Researcher: The target is the bacterial flagellar protein FliJ: MKKFSFRLETVLKVKERKEEELKRQLMHITGLKIEQEKILQETKNKRAQKIKEKNLENQGSLNVARLIYFEQHLNMLLLKIDMTENKIKDLEKQADIKRKEVVEASRERKTFEKLKERDFKLFKQAVLYNEQKDLDEIAITKFNRKEQHTV

The starting design is an 86-residue minibinder: SEEKQLAIFVKGLRSFFRNEQKFKRKAKKAKNKSDKKMFKRMAENFHRAIKSLLKYAKKIFSKPLIKKLIKRLSGSGFKKYLDVFQ

Here is the predicted structure of the unmutated complex.
């Protein structure tokens, strides 16, 4: 009894591994983006809180050192926000490129999977054809014996 | 002391002015649009900080202290900012 063997199984495995690698790379890029988004939100919250602190201190007595401190700190936080936003935009561009690569790798894998399905279907048809051929030969042999016994 | 507070304030303003000019130069030299926008925004933020500090000084500082402040800032590139005292 013959077992099914896909001639291009090694190529299919290569395509599967390539798709998996690209998906891992996309997951990594997405993870980096999520981390930057958390940093962005934390920085925005710190800046909002610092603005509130500045406004409360402006109602009090003169303290020019504190005033300079607040302006320096607020500007540093805004720079970090801008830098983080730029990093997020870059990571999204990288993710877009990688997503396209994943789609293409998936299409290539699926092509070989469909080829394997077709080959298996043809294998099954060949098995059934040979079984029918064997059954027909048995019936012909029995018919010929029966005709030979009539005399 | 008032003189120490004035010195700290002027030092802070000059630091912010140097940063404003630094980021303006970085914006002119920037090779990509994203960096150029970021540096221009930073320069604008220091510009606004200087104006905010001077508005505070106008509101809180005595007239003699404001005159001393204007004198110290004259000839250091702050001319465009002194309109707040008019």
């Amino acid at each position: 009894m013959k077992k099914f063997s896909f001639r291009l199984e090694t190529v299919l495995k290569v395509k599967e591994r390539k798709e998996e690698e690209l998906k891992r790379q996309l997951m990594h890029i997405t993870g980096l983006k999520i981390e930057q988004e958390k940093i962005l939100q934390e920085t925005k919250n710190k800046r909002a809180q610092k603005i509130k602190e500045k406004n409360l201190e402006n109602q009090g007595s003169l303290n020019v050192a504190r005033l300079i401190y607040f302006e320096q700190h607020l500007n540093m936080l805004l720079l970090k926000i801008d830098m983080t936003e730029n990093k997020i935009k870059d990571l999204e561009k990288q993710a877009d490129i990688k997503r396209k690569e994943v789609v293409e790798a998936s299409r290539e894998r699926k092509t070989f999977e469909k080829l394997k399905e077709r080959d298996f279907k043809l294998f099954k048809q060949a098995v059934l054809y040979n079984e029918q051929k064997d059954l027909d030969e048995i019936a012909i042999t029995k018919f010929n014996r029966k005709e030979q016994h009539t005399v | 002391s008032e003189e120490k507070q004035l010195a700290i304030f002027v030092k802070g303003l000059r630091s912010f002015f140097r940063n404003e000019q630094k980021f303006k130069r970085k914006a002119k030299k920037a090779k990509n649009k994203s960096d150029k926008k970021m540096f221009k925004r930073m320069a604008e933020n220091f510009h606004r900080a200087i104006k905010s500090l001077l508005k505070y000084a106008k509101k809180i500082f005595s007239k003699p202290l404001i005159k001393k402040l204007i004198k110290r800032l004259s000839g250091s590139g702050f001319k465009k900012y002194l309109d707040v005292f008019q």

Where do they meet?

Modeller: Two binder helices lie along a mostly helical stretch of FliJ. It runs from a hydrophobic patch (L62, V64, L67, I68) through polar E71, Q72 and N75 to a mixed surface of L78, L79, D82, M83 and N86. All structures and outcomes here are computed and would need checking by experiment.

Researcher: The first design makes S34D and F46H in binder helix 2, where S34 hydrogen-bonds to target N86 and F46 rests on target N75. Is it predicted to bind less effectively?

Modeller: No, more effectively in the model, so it becomes the reference, the design that further edits build on. H46 stays against target N75, while D34 trades the hydrogen bond for a salt bridge to target K89. Either that charge pairing or a more polar ring beside the asparagine could explain the gain.

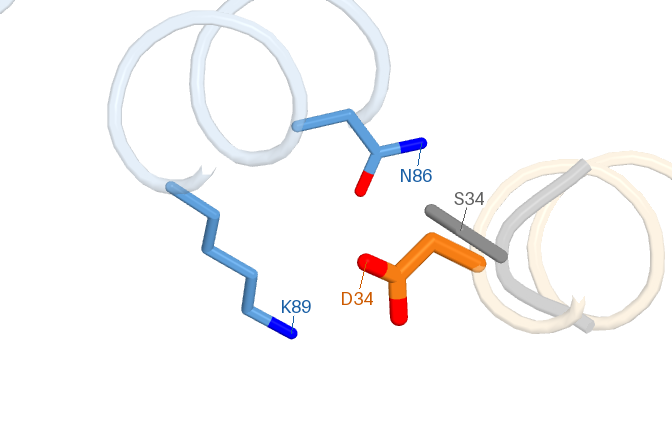
Binder edit S34D with target N86 and K89, showing the old side chain in gray, the new in orange and target residues in blue. Here and below, any dashes link polar atoms that lie close in one sampled model; the text goes by what most predictions agree on, which may be fewer bonds.

Researcher: Binder F9, in helix 1, touches target V64, and L53, in helix 2, meets target L67, I68 and E71. What is the expected outcome of F9A with L53F?

Modeller: Likely much impaired relative to the reference, with no reliable bound arrangement. Alanine may cover too little of the patch, or phenylalanine may crowd it.

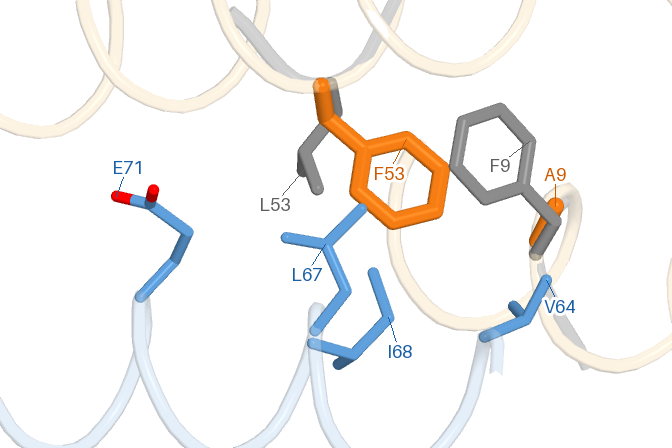
Binder edits L53F and F9A, overlaid on the reference pose, with target V64, L67, I68 and E71.

Researcher: Binder I8 contacts target V64 and A65, and the binder's loop residue F61 also meets V64. True or false: I8V with F61W changes predicted binding very little.

Modeller: True, so the reference stays. The shorter V8 keeps only target A65, W61 still covers target V64, and binder R41 picks up target L78. Both replacements remain hydrophobic, which may be enough here.

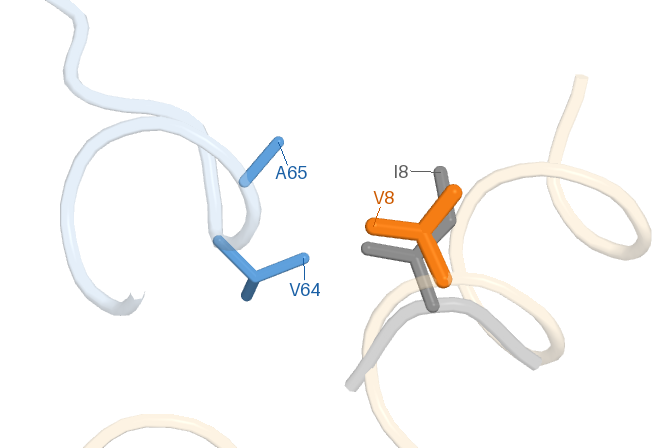
Binder edit I8V with target V64 and A65.

Researcher: Binder R41 forms a salt bridge with target D82, and L53 sits on the hydrophobic patch. What is the predicted consequence of R41K with L53N?

Modeller: Decline, and a steep one. No dependable complex emerges. Asparagine is probably too polar for the patch, and lysine, though still positive, may not reproduce arginine's geometry.

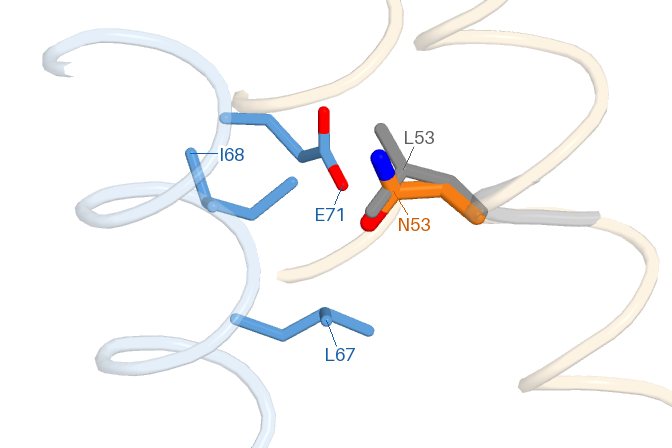
Binder edit L53N, overlaid on the reference pose, with target L67, I68 and E71.

Researcher: Binder F16, in helix 1, lies against target I68, E71 and Q72, sharing the first two with L53. Any binding penalty from F16L with L53M?

Modeller: Yes, a large predicted penalty, and the binder's placement becomes uncertain. Both edits preserve hydrophobicity, so shape seems to matter at one or both positions.

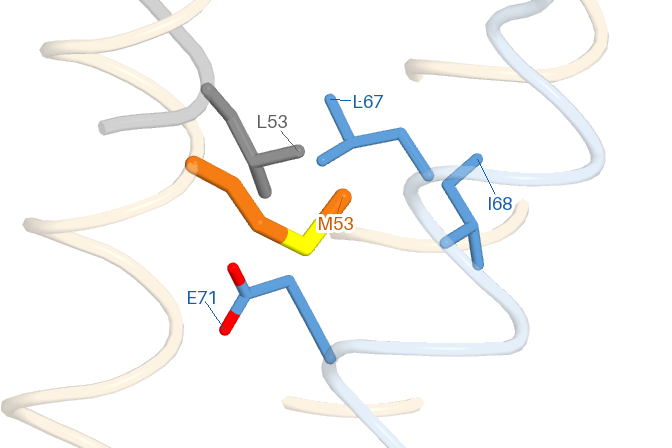
Binder edit L53M with target L67, I68 and E71.

Researcher: Binder G12 grazes target I68, while M42 rests on target L78 and L79. Is the modelled effect of G12I with M42W on affinity positive, negative or null?

Modeller: Strongly negative, with no trustworthy pose predicted. Both edits add considerable bulk, which could hold the helices away from the target.

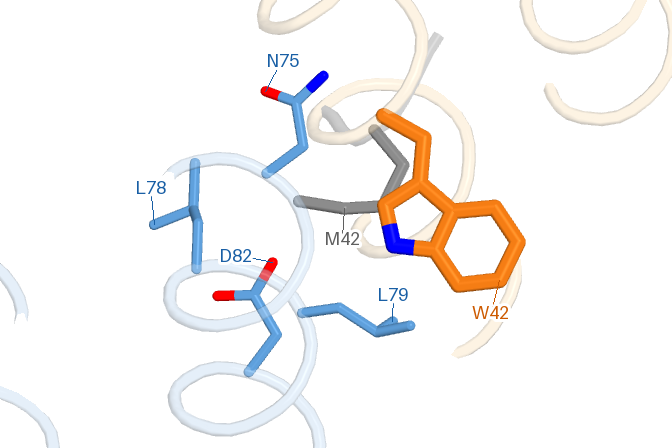
Binder edit M42W with target N75, L78, L79 and D82.

Researcher: In binder helix 1, F9 covers target V64 and F23 just reaches target L79. Does F9Q with F23L make the binder less effective?

Modeller: Yes, far less effective by prediction, and it finds no settled position. Glutamine's amide probably suits valine poorly, though losing the F23 ring may contribute.

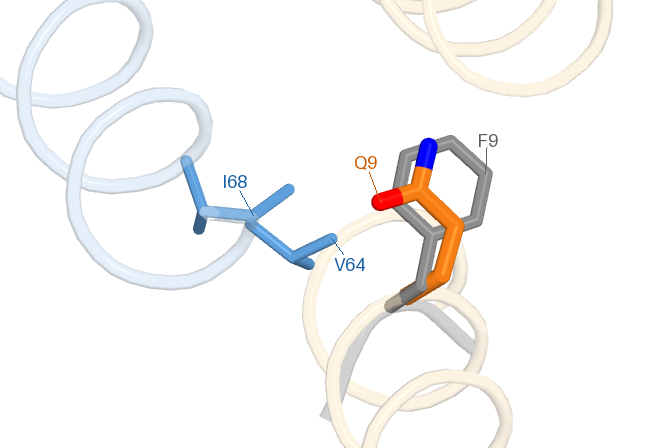
Binder edit F9Q, overlaid on the reference pose, with target V64 and I68.

Researcher: What is expected from F9S with F16Y, changing the binder rings that sit on target V64 and on I68, E71 and Q72?

Modeller: Binding is likely much impaired. S9 only brushes target V64 and I68. Y16 hydrogen-bonds to the target backbone at I68 and Q72, and binder Y56 gains target N63 and V64, while L53 loses target E71. The new bonds apparently cannot offset the lost hydrophobic cover or the cost of burying a hydroxyl.

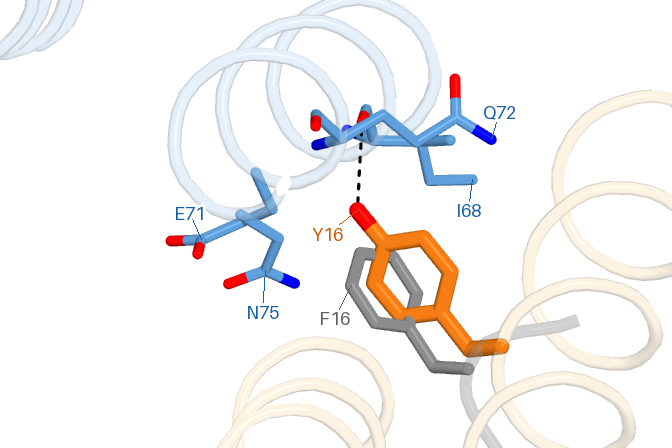
Binder edit F16Y with target I68, E71, Q72 and N75.

Researcher: Binder I8 touches target V64 and A65, and L53 touches target L67, I68 and E71. True or false: I8D with L53R changes binding very little.

Modeller: False; predicted binding deteriorates sharply, leaving no credible complex. Burying charges against this patch is probably costly, even with target E71 available to the arginine.

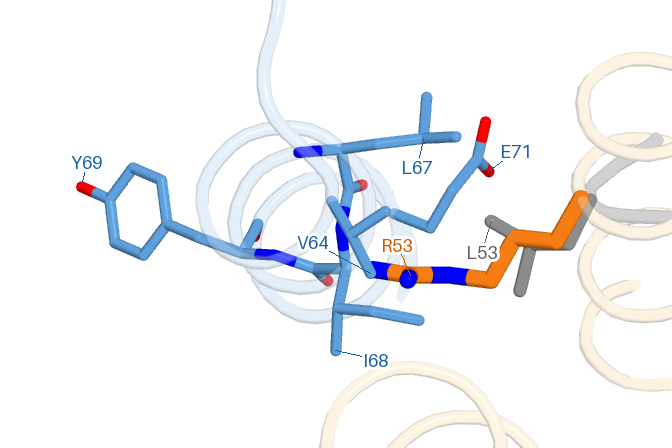
Binder edit L53R, overlaid on the reference pose, with target V64, L67, I68, Y69 and E71.

Researcher: Binder F9 rests on target V64, and S52, in helix 2, skims target E71. What verdict describes the prediction for F9L with S52T?

Modeller: Improvement. Both edits enter the reference. L9 holds target V64, which binder Y56 now also meets, and T52 settles against target E71, although binder L53 loses E71 and M42 loses target L78. Leucine plausibly supplies hydrophobic cover that alanine, glutamine and serine lack, and threonine's extra methyl may add packing.

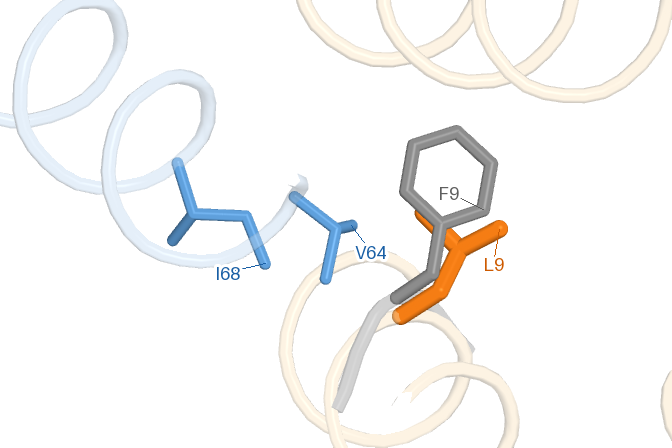
Binder edit F9L with target V64 and I68.

Researcher: Binder F16 now lies on target E71 and Q72, and R41 pairs with target D82. Any penalty from F16Y with R41Q?

Modeller: Yes, a heavy computed penalty, with no reliable docking. Neutral glutamine cannot form the salt bridge, and tyrosine's hydroxyl may fit poorly.

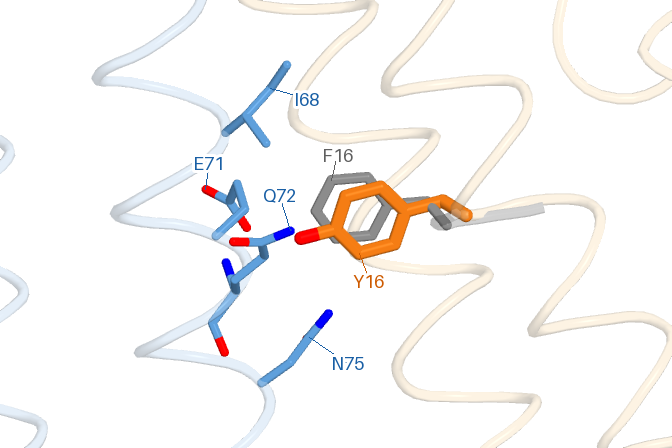
Binder edit F16Y with target I68, E71, Q72 and N75.

Researcher: F16L with R41M replaces the same ring and salt-bridging arginine. Is the expected effect on affinity positive, negative or null?

Modeller: Markedly negative, and the predicted placement is unreliable. Methionine is long but uncharged, and leucine lacks a flat aromatic face. Either loss could be responsible.

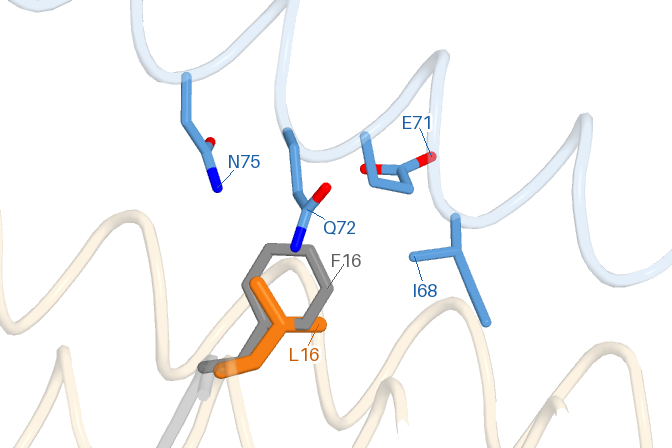
Binder edit F16L with target I68, E71, Q72 and N75.

Researcher: Binder D35 lightly touches target N86, with F16 still on target E71 and Q72. Does F16N with D35N make binding less effective?

Modeller: Yes, far less, the model predicts. N35 gains a hydrogen bond to target N86, but N16 merely grazes target N75. Binder A49 and T52 lose target E71, and M42 shifts from target N75 to L78. Removing the ring may loosen the middle of the interface.

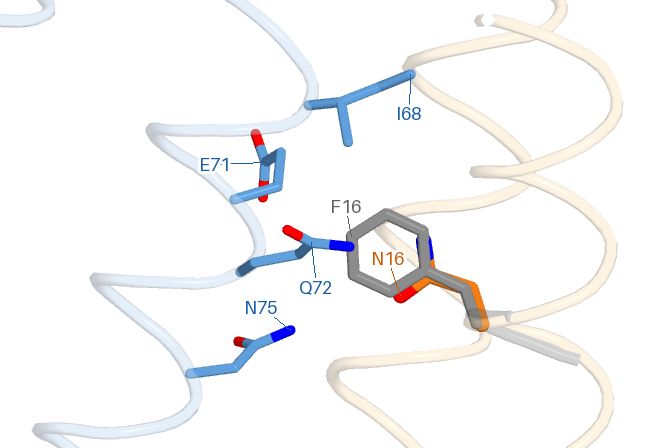
Binder edit F16N with target I68, E71, Q72 and N75.

Researcher: Binder A49, in helix 2, touches target E71, as F16 does. What is the expected outcome of F16N with A49V?

Modeller: Likely severely impaired relative to the reference. V49 keeps target E71, but N16 hardly reaches target N75, binder H46 loses N75, and T52 loses E71. A larger neighbour seems unable to stand in for the ring.

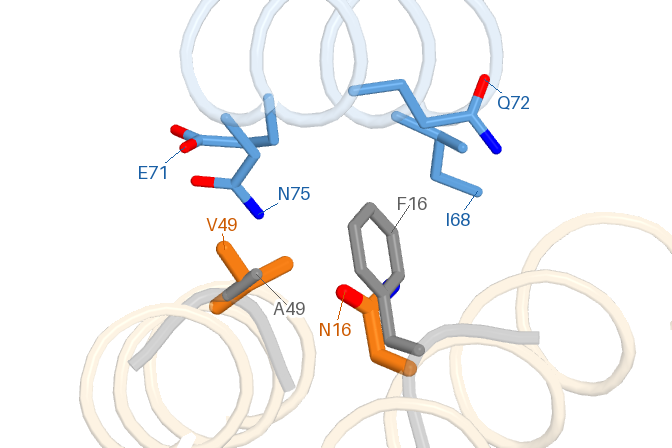
Binder edits F16N and A49V with target I68, E71, Q72 and N75.

Researcher: Binder M42 now contacts target N75 and L79, along the helix from where F16 meets target E71 and Q72. True or false: F16L with M42F changes binding very little.

Modeller: False; computed binding deteriorates greatly. F42 spreads over target L79, D82 and M83, but L16 only skims target Q72 and N75. Despite gains at the hydrophobic patch, binder M38 and H46 lose contacts, and Y56 loses a hydrogen bond to the backbone of target L62. A ring at 42 apparently cannot replace one at 16, and may disturb its neighbours.

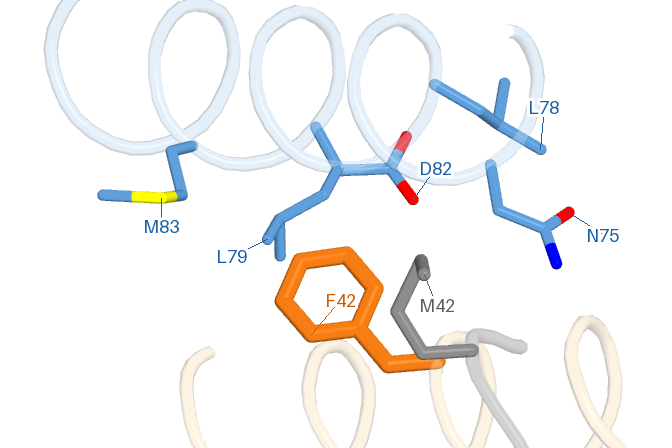
Binder edit M42F with target N75, L78, L79, D82 and M83.

Researcher: Binder G12 is just within reach of target I68, and M42 lies on target N75 and L79. What is predicted for G12V with M42G?

Modeller: Decline. It is large, with no convincing bound structure. Branched valine may be too big for the gap, while glycine removes a packing side chain and may destabilize helix 2.

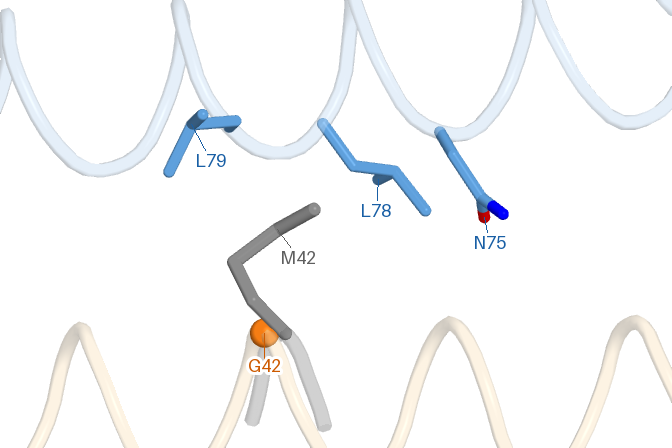
Binder edit M42G with target N75, L78 and L79.

Researcher: In binder helix 2, N45 brushes target N75 and L78, and R48 also brushes L78. Any penalty from N45D with R48L?

Modeller: Yes, a predicted penalty, though a more moderate one. D45 and M42 settle on target L78, L48 makes no lasting contact, and T52 loses target E71. Adding a negative charge and removing a positive one near target D82 may be unfavorable.

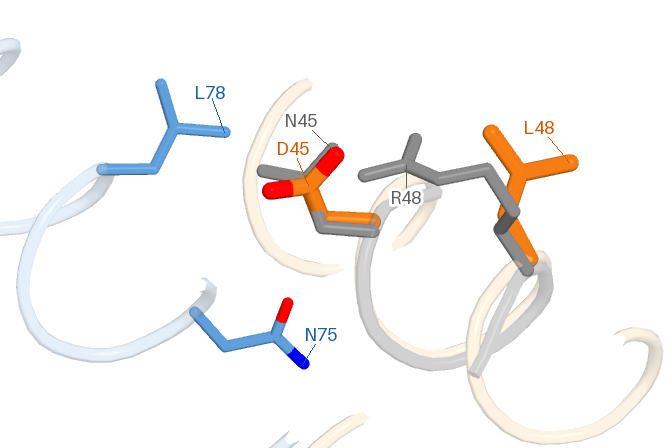
Binder edits N45D and R48L with target N75 and L78.

Researcher: Binder G12 makes only glancing contact with target I68, as N45 does with target N75 and L78. Is the effect of G12A with N45H on affinity positive, negative or null?

Modeller: Positive in the prediction, and both edits are kept. Binder A12, I8 and L9 now close around target I68, and F16 adds target N75. H45 rests on target L78 and hydrogen-bonds to D82. Some contacts go, including binder D34's salt bridge to target K89. A methyl may fill a gap too tight for valine or isoleucine, while histidine offers both a ring and a hydrogen-bond donor. Their contributions cannot be separated.

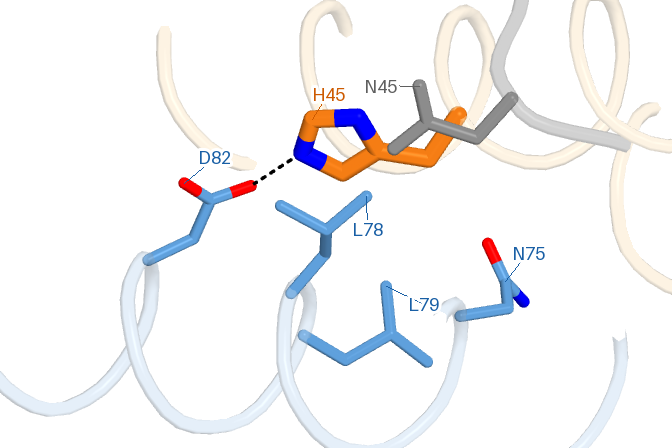
Binder edit N45H with target N75, L78, L79 and D82.

Researcher: Which design comes out best overall?

Modeller: That one, carrying F9L, G12A, S34D, N45H, F46H and S52T: SEEKQLAILVKALRSFFRNEQKFKRKAKKAKNKDDKKMFKRMAEHHHRAIKTLLKYAKKIFSKPLIKKLIKRLSGSGFKKYLDVFQ

It is predicted to bind far better than the start, with a confidently modelled interface in which binder D34 pairs with target K93.

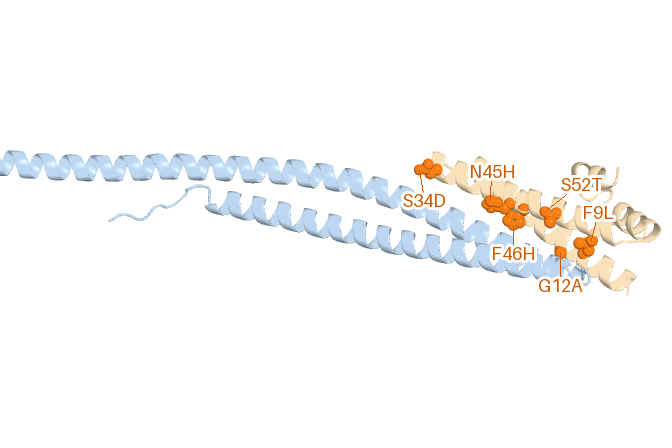
The whole final complex, with the target pale blue, the binder pale orange and side chains that differ from the start as orange spheres.

Researcher: So what does FliJ want from a binder?

Modeller: The predictions favor closely fitted hydrophobic cover over target V64, L67 and I68: leucine at binder positions 9 and 53, alanine at 12 and aromatics at 56 and 61, with some latitude at 8 and 61. Along target E71, Q72 and N75, they favor binder F16, T52 and a hydrogen-bonding H46. Further on, they favor flexible methionines at 38 and 42 over target L79 to M83, with R41 and H45 engaging target D82, and an acid at 34 facing the target's lysines.

They disfavor polar or charged replacements on the hydrophobic patch, branched bulk at 12, added negative charge near target D82, and every replacement tried for binder F16, R41, M42 and L53. Because the edits come in pairs, each preference at a single position remains an inference.